Ranking minibinder variants against MtfA

The target is protein MtfA from Planctomycetaceae: MWKFLQSMIQPSDKSVPLPQEWQKILEANVPYRDSLNREQQERLDVGIRHFVEHKYWEGCNGLTVTDEHRVTIAGHALRLTLGFDDDHFDDVKTILLYPATYQAATKDHMGSGVVVEGQSTRLGEAWYNGPVILSWSDIQSEIRAKRRTRNVILHEFAHLLDFRNGRDADGVPPIESQADAERWLTVMAEDFARLCSECGSRRRPVLDCYGSTNRAEFFAVATEAFFEMPFELRRDWPDLYTEFRRFYQQNPLQVR

The starting minibinder is: REMTLDELFERVNELFAEFLANEDDEPEARAIYAEAQAVNAEFRERLIAGAERGEFTDDEIRAFKVQQLLLRRGLYGLYRRLN

Predicted structure:
Amino acid sequence: MWKFLQSMIQPSDKSVPLPQEWQKILEANVPYRDSLNREQQERLDVGIRHFVEHKYWEGCNGLTVTDEHRVTIAGHALRLTLGFDDDHFDDVKTILLYPATYQAATKDHMGSGVVVEGQSTRLGEAWYNGPVILSWSDIQSEIRAKRRTRNVILHEFAHLLDFRNGRDADGVPPIESQADAERWLTVMAEDFARLCSECGSRRRPVLDCYGSTNRAEFFAVATEAFFEMPFELRRDWPDLYTEFRRFYQQNPLQVR
Amino acid sequence: REMTLDELFERVNELFAEFLANEDDEPEARAIYAEAQAVNAEFRERLIAGAERGEFTDDEIRAFKVQQLLLRRGLYGLYRRLN
Repeated sequence: MWKFLQSMIQPSDKSVPLPQEWQKILEANVPYRDSLNREQQERLDVGIRHFVEHKYWEGCNGLTVTDEHRVTIAGHALRLTLGFDDDHFDDVKTILLYPATYQAATKDHMGSGVVVEGQSTRLGEAWYNGPVILSWSDIQSEIRAKRRTRNVILHEFAHLLDFRNGRDADGVPPIESQADAERWLTVMAEDFARLCSECGSRRRPVLDCYGSTNRAEFFAVATEAFFEMPFELRRDWPDLYTEFRRFYQQNPLQVR
Repeated sequence: REMTLDELFERVNELFAEFLANEDDEPEARAIYAEAQAVNAEFRERLIAGAERGEFTDDEIRAFKVQQLLLRRGLYGLYRRLN
């Protein structure tokens, strides 16, 4: 006991500062990082280095992957896991990055049911653990927006949290206690039904109506709102906010 | 005759191209998007059902899952262009 406690109070291995170029990328593209307290920022920066170094990054349709791409994606993705212990999405092996999403579905993934050799081998090994497919143009437009209300990186990585509980995303991420899981299911069912009703009725809810597509998309859209529009989510969807605060172990309205 | 999973994948991609060609005609673009969603839903349902019945090898399931991810991402991209 005493020796364990002494190891906890000794200076841990100090993280090597991120390269200055990465710090400039984070300042420009990952603004929430500046609002974190020192401990959270240090944990985030350790996670960013780990994430960038341990993923297979593939640029598609002529895109060459750069540190701006990698650091930007890591900085946003790791916001989801900042409240979890040492969770850097190690279950995600591969990031596919396209310059524009609307053409991503057409090539190199042949429709014969046989994975194309070479590229297929890498995708075949990584895809079951949830390859992430992103469009850089979507990310850039969201960064440049005057008021960020969407975050495609959070959206896609939220599906991976959802997937951790099964073979398909169903809007139920890993929840440890049975009582918490039952409350989650109740709140999510009620609020999903509410969103579907509001989107069918010309209302313009704070939650994007894409979240009425199915329960998995509801979870992803609600995750975006929790982090990007937390005041509006708490105001209009307080039970949902409470469940997400508990699940993510973060409170975006209470910056330290 | 029922379309194969590969034919459904190609049909959704054709609808993506039709969407882009008609993007300035909002009612037409919305109709094309709705059809693309319906074809994608059939793809997903048949992949799940076929996998449950043992109709696909593990390698085929992996290939179809990549296709499923590409279609989902593409449909979300079109949704954002409409909204």

All structures and binding changes here come from a model's prediction for each variant, not from measurements.

1. The first candidate, N13->F/I48->V, is predicted to be harmless, ranking about level with the start. On the binder's first helix, N13 hydrogen-bonds to the backbone of target A105, whereas phenylalanine lies along target A105, T106 and K107. Position 48, on the second helix, only grazes target D168 either way. The binder shifts and its R44 loses a salt bridge to that aspartate, so gains and losses may cancel. The starting design stays.

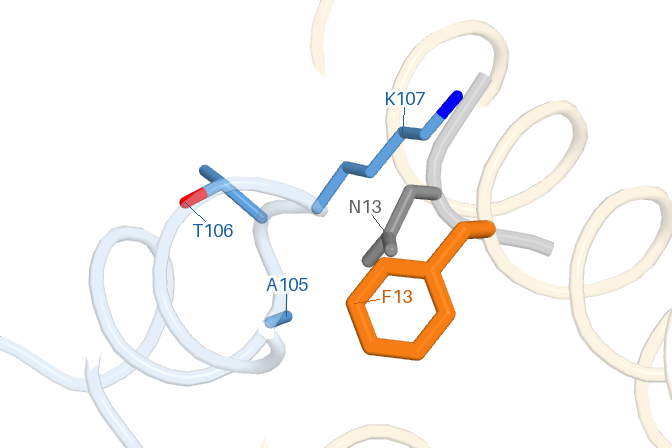
N13->F beside target A105, T106 and K107, with the old side chain gray, the new one orange and target residues blue. Here and below, any dashes link polar atoms that lie close in one sampled model; the text goes by what most predictions agree on, which may be fewer bonds.

2. K65->V, on the third helix, is predicted to be helpful. The lysine has no steady partner, while valine packs against target A126 and W127. Binder L47, I48 and A51 also settle onto target L123. A compact, nonpolar side chain probably suits this greasy patch better than a long, charged one. This candidate becomes the best design so far.

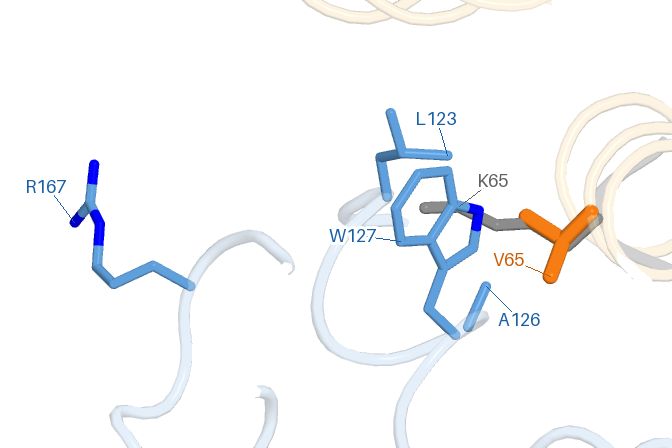
K65->V with target L123, A126, W127 and R167.

3. Together, N13->F/D58->L/R72->Q are predicted to be harmful. Binder R72 forms a salt bridge with target E156 and leans on target H159, and the shorter, neutral glutamine keeps neither contact. L58 only brushes target T121, where the aspartate packed, while F13 meets target A104. Losing the charge pair is a plausible cause, though the swaps are not tested separately. None is kept.

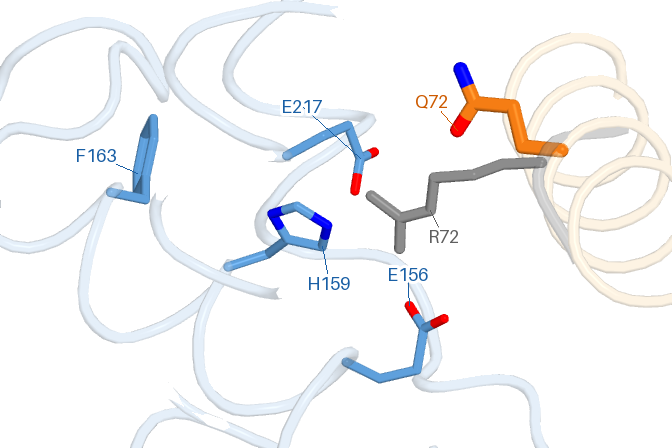
R72->Q with target E156, H159, F163 and E217.

4. The prediction for Y33->F/Q37->Y/A63->F is harmless, with no real change in rank. Y37 packs against target T213 and F63 against target M110, both barely reached before, while F33 gives up a faint touch on target Y210. The extra aromatic contact seems to bring no net benefit, and the best design so far stands.

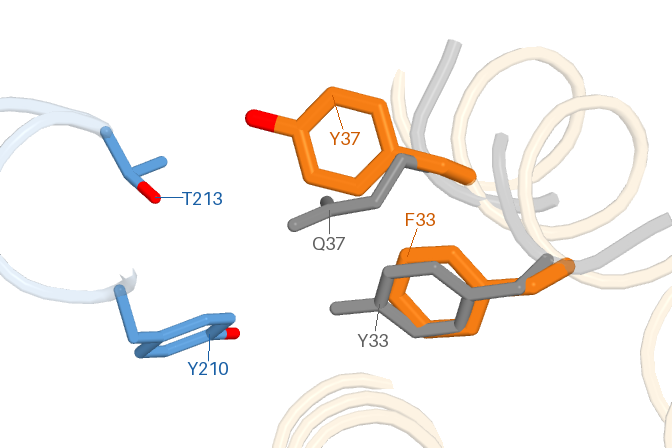
Q37->Y and Y33->F near target Y210 and T213.

5. L69->N/R73->Q is predicted to be helpful. In the middle of the third helix, L69 rests on target G130 and P131, and asparagine instead hydrogen-bonds to the backbone of that proline. Q73 keeps the arginine's contact with target I133 but lets go of target Y98, and binder R72 gains a hydrogen bond to target H159. Neutral polar groups may suit this accessible stretch of target backbone. Both swaps carry forward.

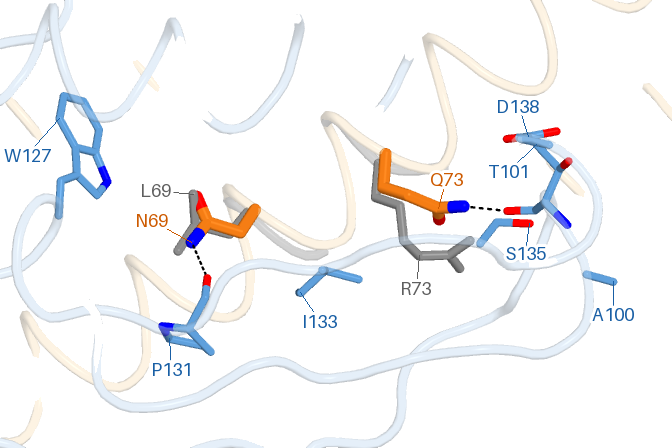
L69->N and R73->Q among target T101, W127, P131, I133 and D138.

6. The pair L70->P/R72->Y is predicted to be very harmful. In the best design so far, L70 packs against target Y98, A105 and I133, and R72 engages target E156 and H159. After the swaps, the binder cannot be placed reliably, so there are no new contacts to read. Proline likely disrupts the third helix, while tyrosine removes the positive charge. Both are dropped.

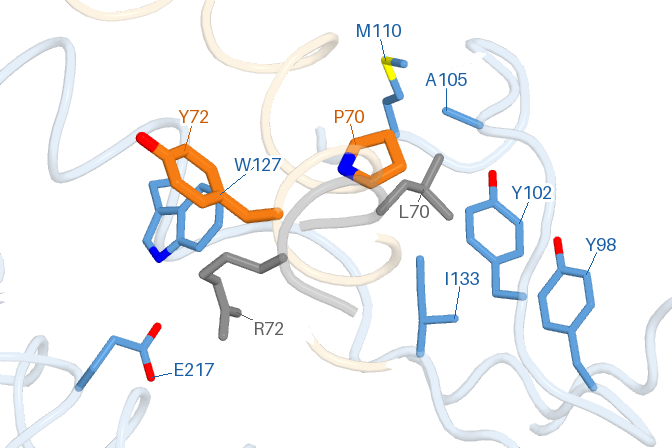
L70->P and R72->Y with target Y98, A105, I133 and E217.

7. A17->R/R72->K comes out as harmful in the prediction. Binder position 17 has no steady contact before or after. K72 still hydrogen-bonds to target H159, but it pairs with target E217 in place of E156 and no longer packs on the histidine. Binder R44 also loses its bond to the backbone of target A169. Positive charge alone may not replace arginine's broad, flat tip, and neither swap is retained.

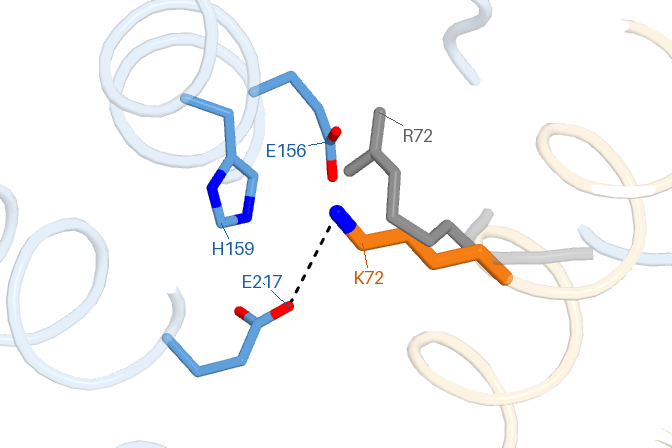
R72->K with target E156, H159 and E217.

8. A17->E/R72->P is predicted to be severely harmful. Position 17 again finds no partner, while P72 loses target E156 and H159 and merely skims target Y210. Proline also lacks the backbone NH that a helix needs, so it probably adds strain to the loss of the salt bridge. The best design so far is unchanged.

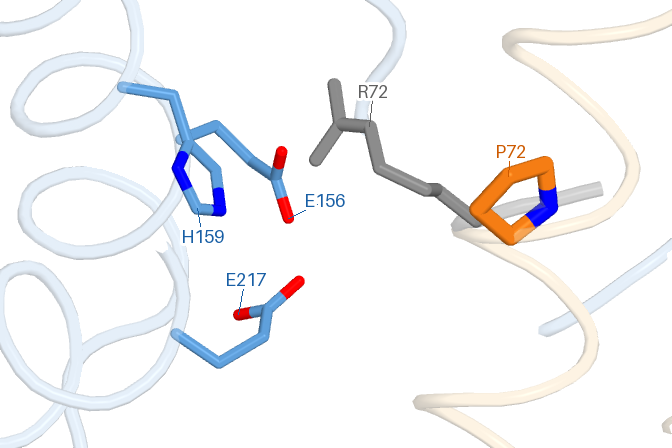
R72->P with target E156, H159 and E217.

9. For L20->P/R44->A, the predicted effect is harmful. Binder L20 rests on target Y102 and binder R44 hydrogen-bonds to the backbone of target A169, and neither replacement holds a contact. New interactions form around target R122, but packing on target V116, W127 and H159 falls away. Either swap could be behind this rearrangement, and both are discarded.

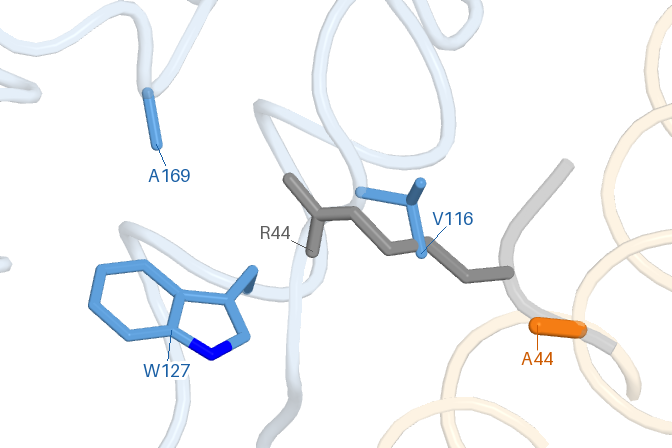
R44->A with target V116, W127 and A169.

10. L70->F/Q73->S is predicted to be helpful. Phenylalanine retains the leucine's contacts with target Y98, A105 and I133 and extends to target Y102 and M110. Serine stays against target I133 and adds a hydrogen bond to its backbone. The positions are about a helical turn apart, so a larger ring and a smaller neighbor may fit this hydrophobic surface well together. Both join the best design so far.

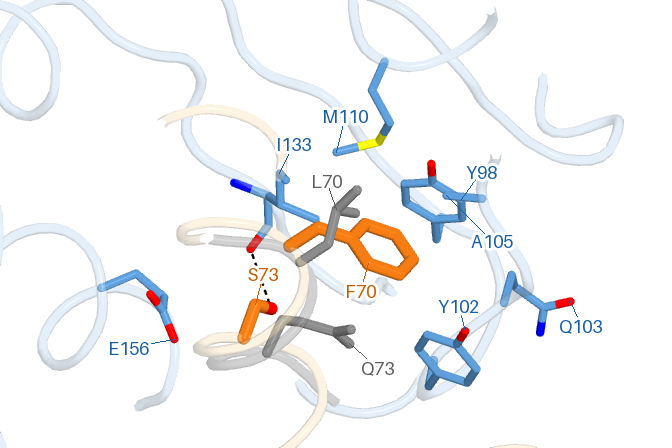
L70->F and Q73->S among target Y98, Y102, A105, M110 and I133.

11. On its own, A63->E is predicted to be harmless. Neither alanine nor glutamate makes a lasting target contact from this third-helix position, which fits the essentially unchanged rank. This candidate is set aside.

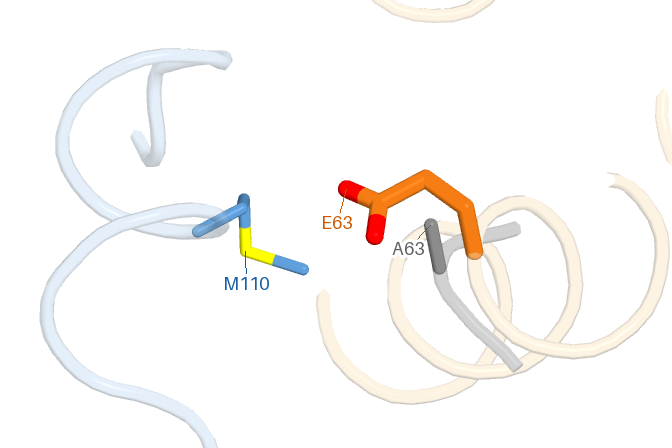
A63->E near target M110.

12. Y76->K/N83->G is predicted to be very harmful. Binder Y76 sits against target V152, H155 and Y210 and hydrogen-bonds to target E224. Lysine keeps only the histidine and tyrosine contacts. At the binder's tail, G83 loses a backbone hydrogen bond to target R150, and binder Y79 also lets go of target D208. A flexible lysine seems a poor substitute for a ring with a hydroxyl, though the glycine may share the blame. Neither is kept.

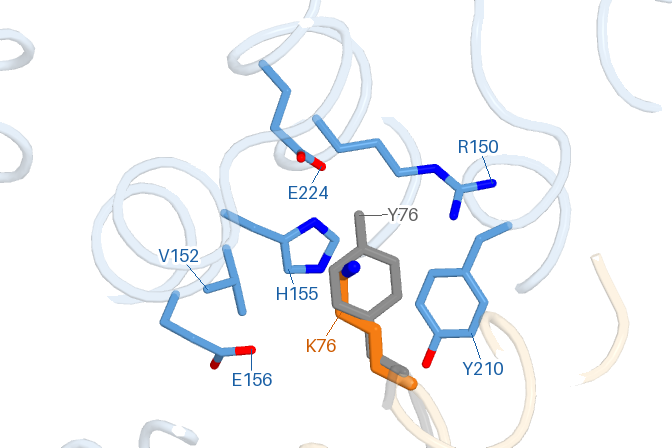
Y76->K with target V152, H155, Y210 and E224.

13. The combination Y33->H/A63->E/L78->F is predicted to be helpful. F78 packs against target T101, which leucine hardly reaches, and E63 now forms a salt bridge with target K107. H33, like the tyrosine, only grazes target Y210. Elsewhere, binder N13 bonds to the backbone of target A104 and binder R72 reaches target F163. Since A63->E alone makes no difference, the gain appears to need at least one of its companions. All three carry forward.

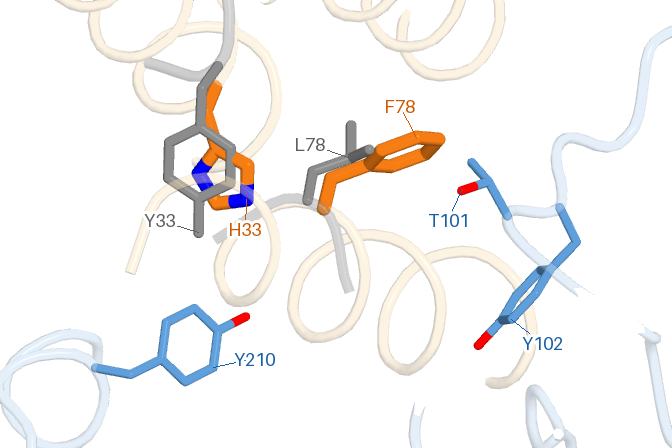
L78->F and Y33->H with target T101, Y102 and Y210.

14. L47->V/Y79->M is expected to be harmful. V47 still touches target L123, as the leucine does. Binder Y79, however, packs on target D208 and Y210 and hydrogen-bonds to both, while methionine keeps only the packing on Y210. The missing hydroxyl and ring are a likely cause, although binder A51 also slips off target L123. The best design so far stays.

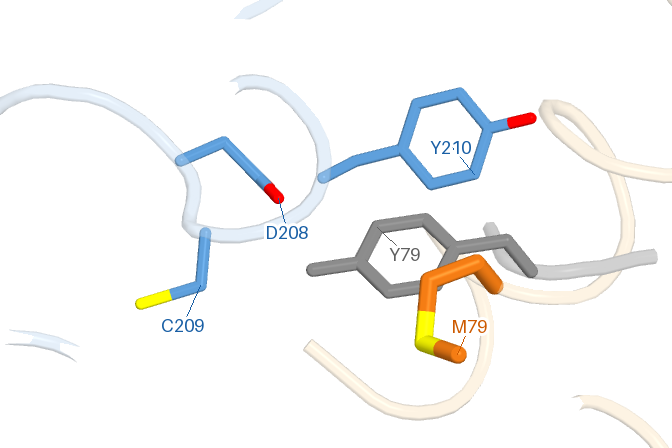
Y79->M beside target D208, C209 and Y210.

15. With N13->W/R80->N, the predicted effect is harmless. Tryptophan trades the bond to target A104 for packing on target Y102 and T106. Binder R80 pairs with target E142 but sits near the like charge of target R150, whereas asparagine gives up the salt bridge and hydrogen-bonds to R150. These trades may balance out, and the swaps are not adopted.

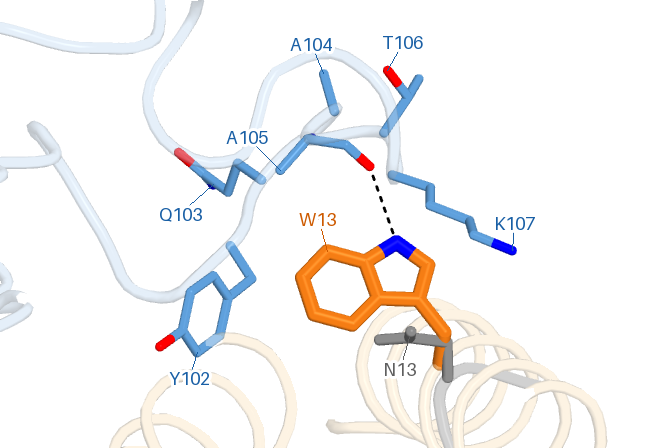
N13->W with target Y102, A104, T106 and K107.

16. F9->D/A17->M is also predicted to be harmless. Aspartate loses the phenylalanine's packing on target M110, and methionine loses the alanine's faint touch on target Q103. Binder F70 moves from target M110 to A105, and binder N13 and S73 each shed a hydrogen bond. The contacts do not explain why the rank holds. Neither swap carries forward.

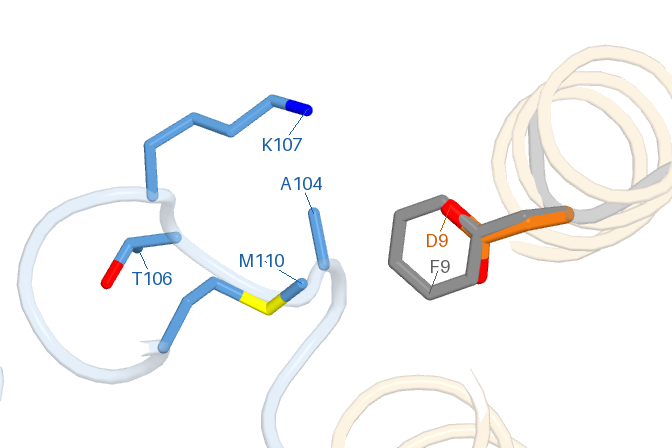
F9->D with target A104, T106, K107 and M110.

17. L20->S is predicted to be harmless. In the best design so far, L20 only brushes target Q103, and serine has no steady contact, so there seems to be little at stake at this first-helix position. The leucine stays.

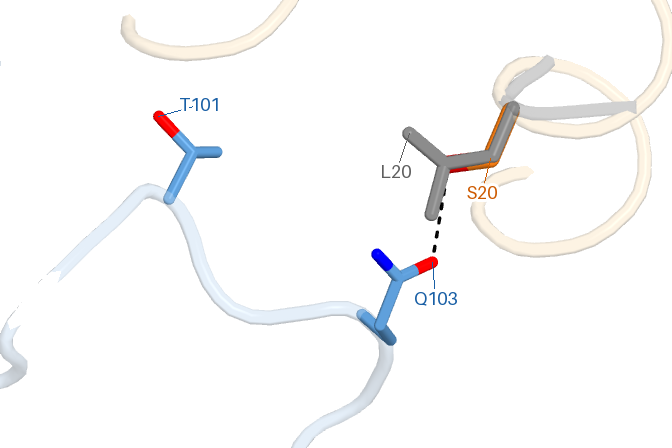
L20->S near target T101 and Q103.

The best design overall is candidate 13, which has a confidently predicted interface and ranks far above the start. It differs from the start by Y33->H/A63->E/K65->V/L69->N/L70->F/R73->S/L78->F.

Its sequence is: REMTLDELFERVNELFAEFLANEDDEPEARAIHAEAQAVNAEFRERLIAGAERGEFTDDEIREFVVQQNFLRSGLYGFYRRLN

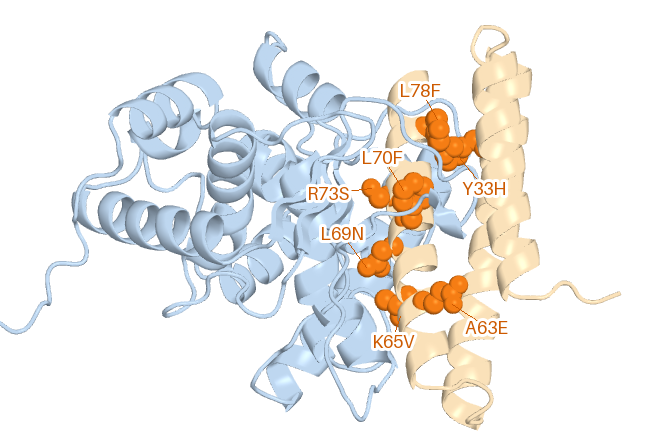
The whole final complex, with the target pale blue, the binder pale orange and the side chains that differ from the start as orange spheres.

Against MtfA, the predictions favor a binder whose third helix carries most of the interface. The clearest single lesson is a compact hydrophobic residue at binder position 65, facing target A126 and W127. Grouped swaps support small, neutral hydrogen bonders at 69 and 73 for the backbone of target P131 and I133, with phenylalanine at 70 for the patch around target Y98 and at 78 for target T101.

The predictions also favor keeping arginine at binder position 72 for target E156 and H159, and tyrosines at 76 and 79, which pack on target Y210 and hydrogen-bond to target E224 and D208, respectively. The second helix adds nonpolar contact with target L123 through positions 47, 48 and 51, and a bond to the backbone of target A169 through R44. The first helix appears more forgiving, with varied side chains tolerated at 9, 13, 17 and 20.

The changes to avoid, by these predictions, are prolines within the helices and replacements for binder R72, Y76 or Y79. Every candidate carrying one ranks lower, although each also carries another swap.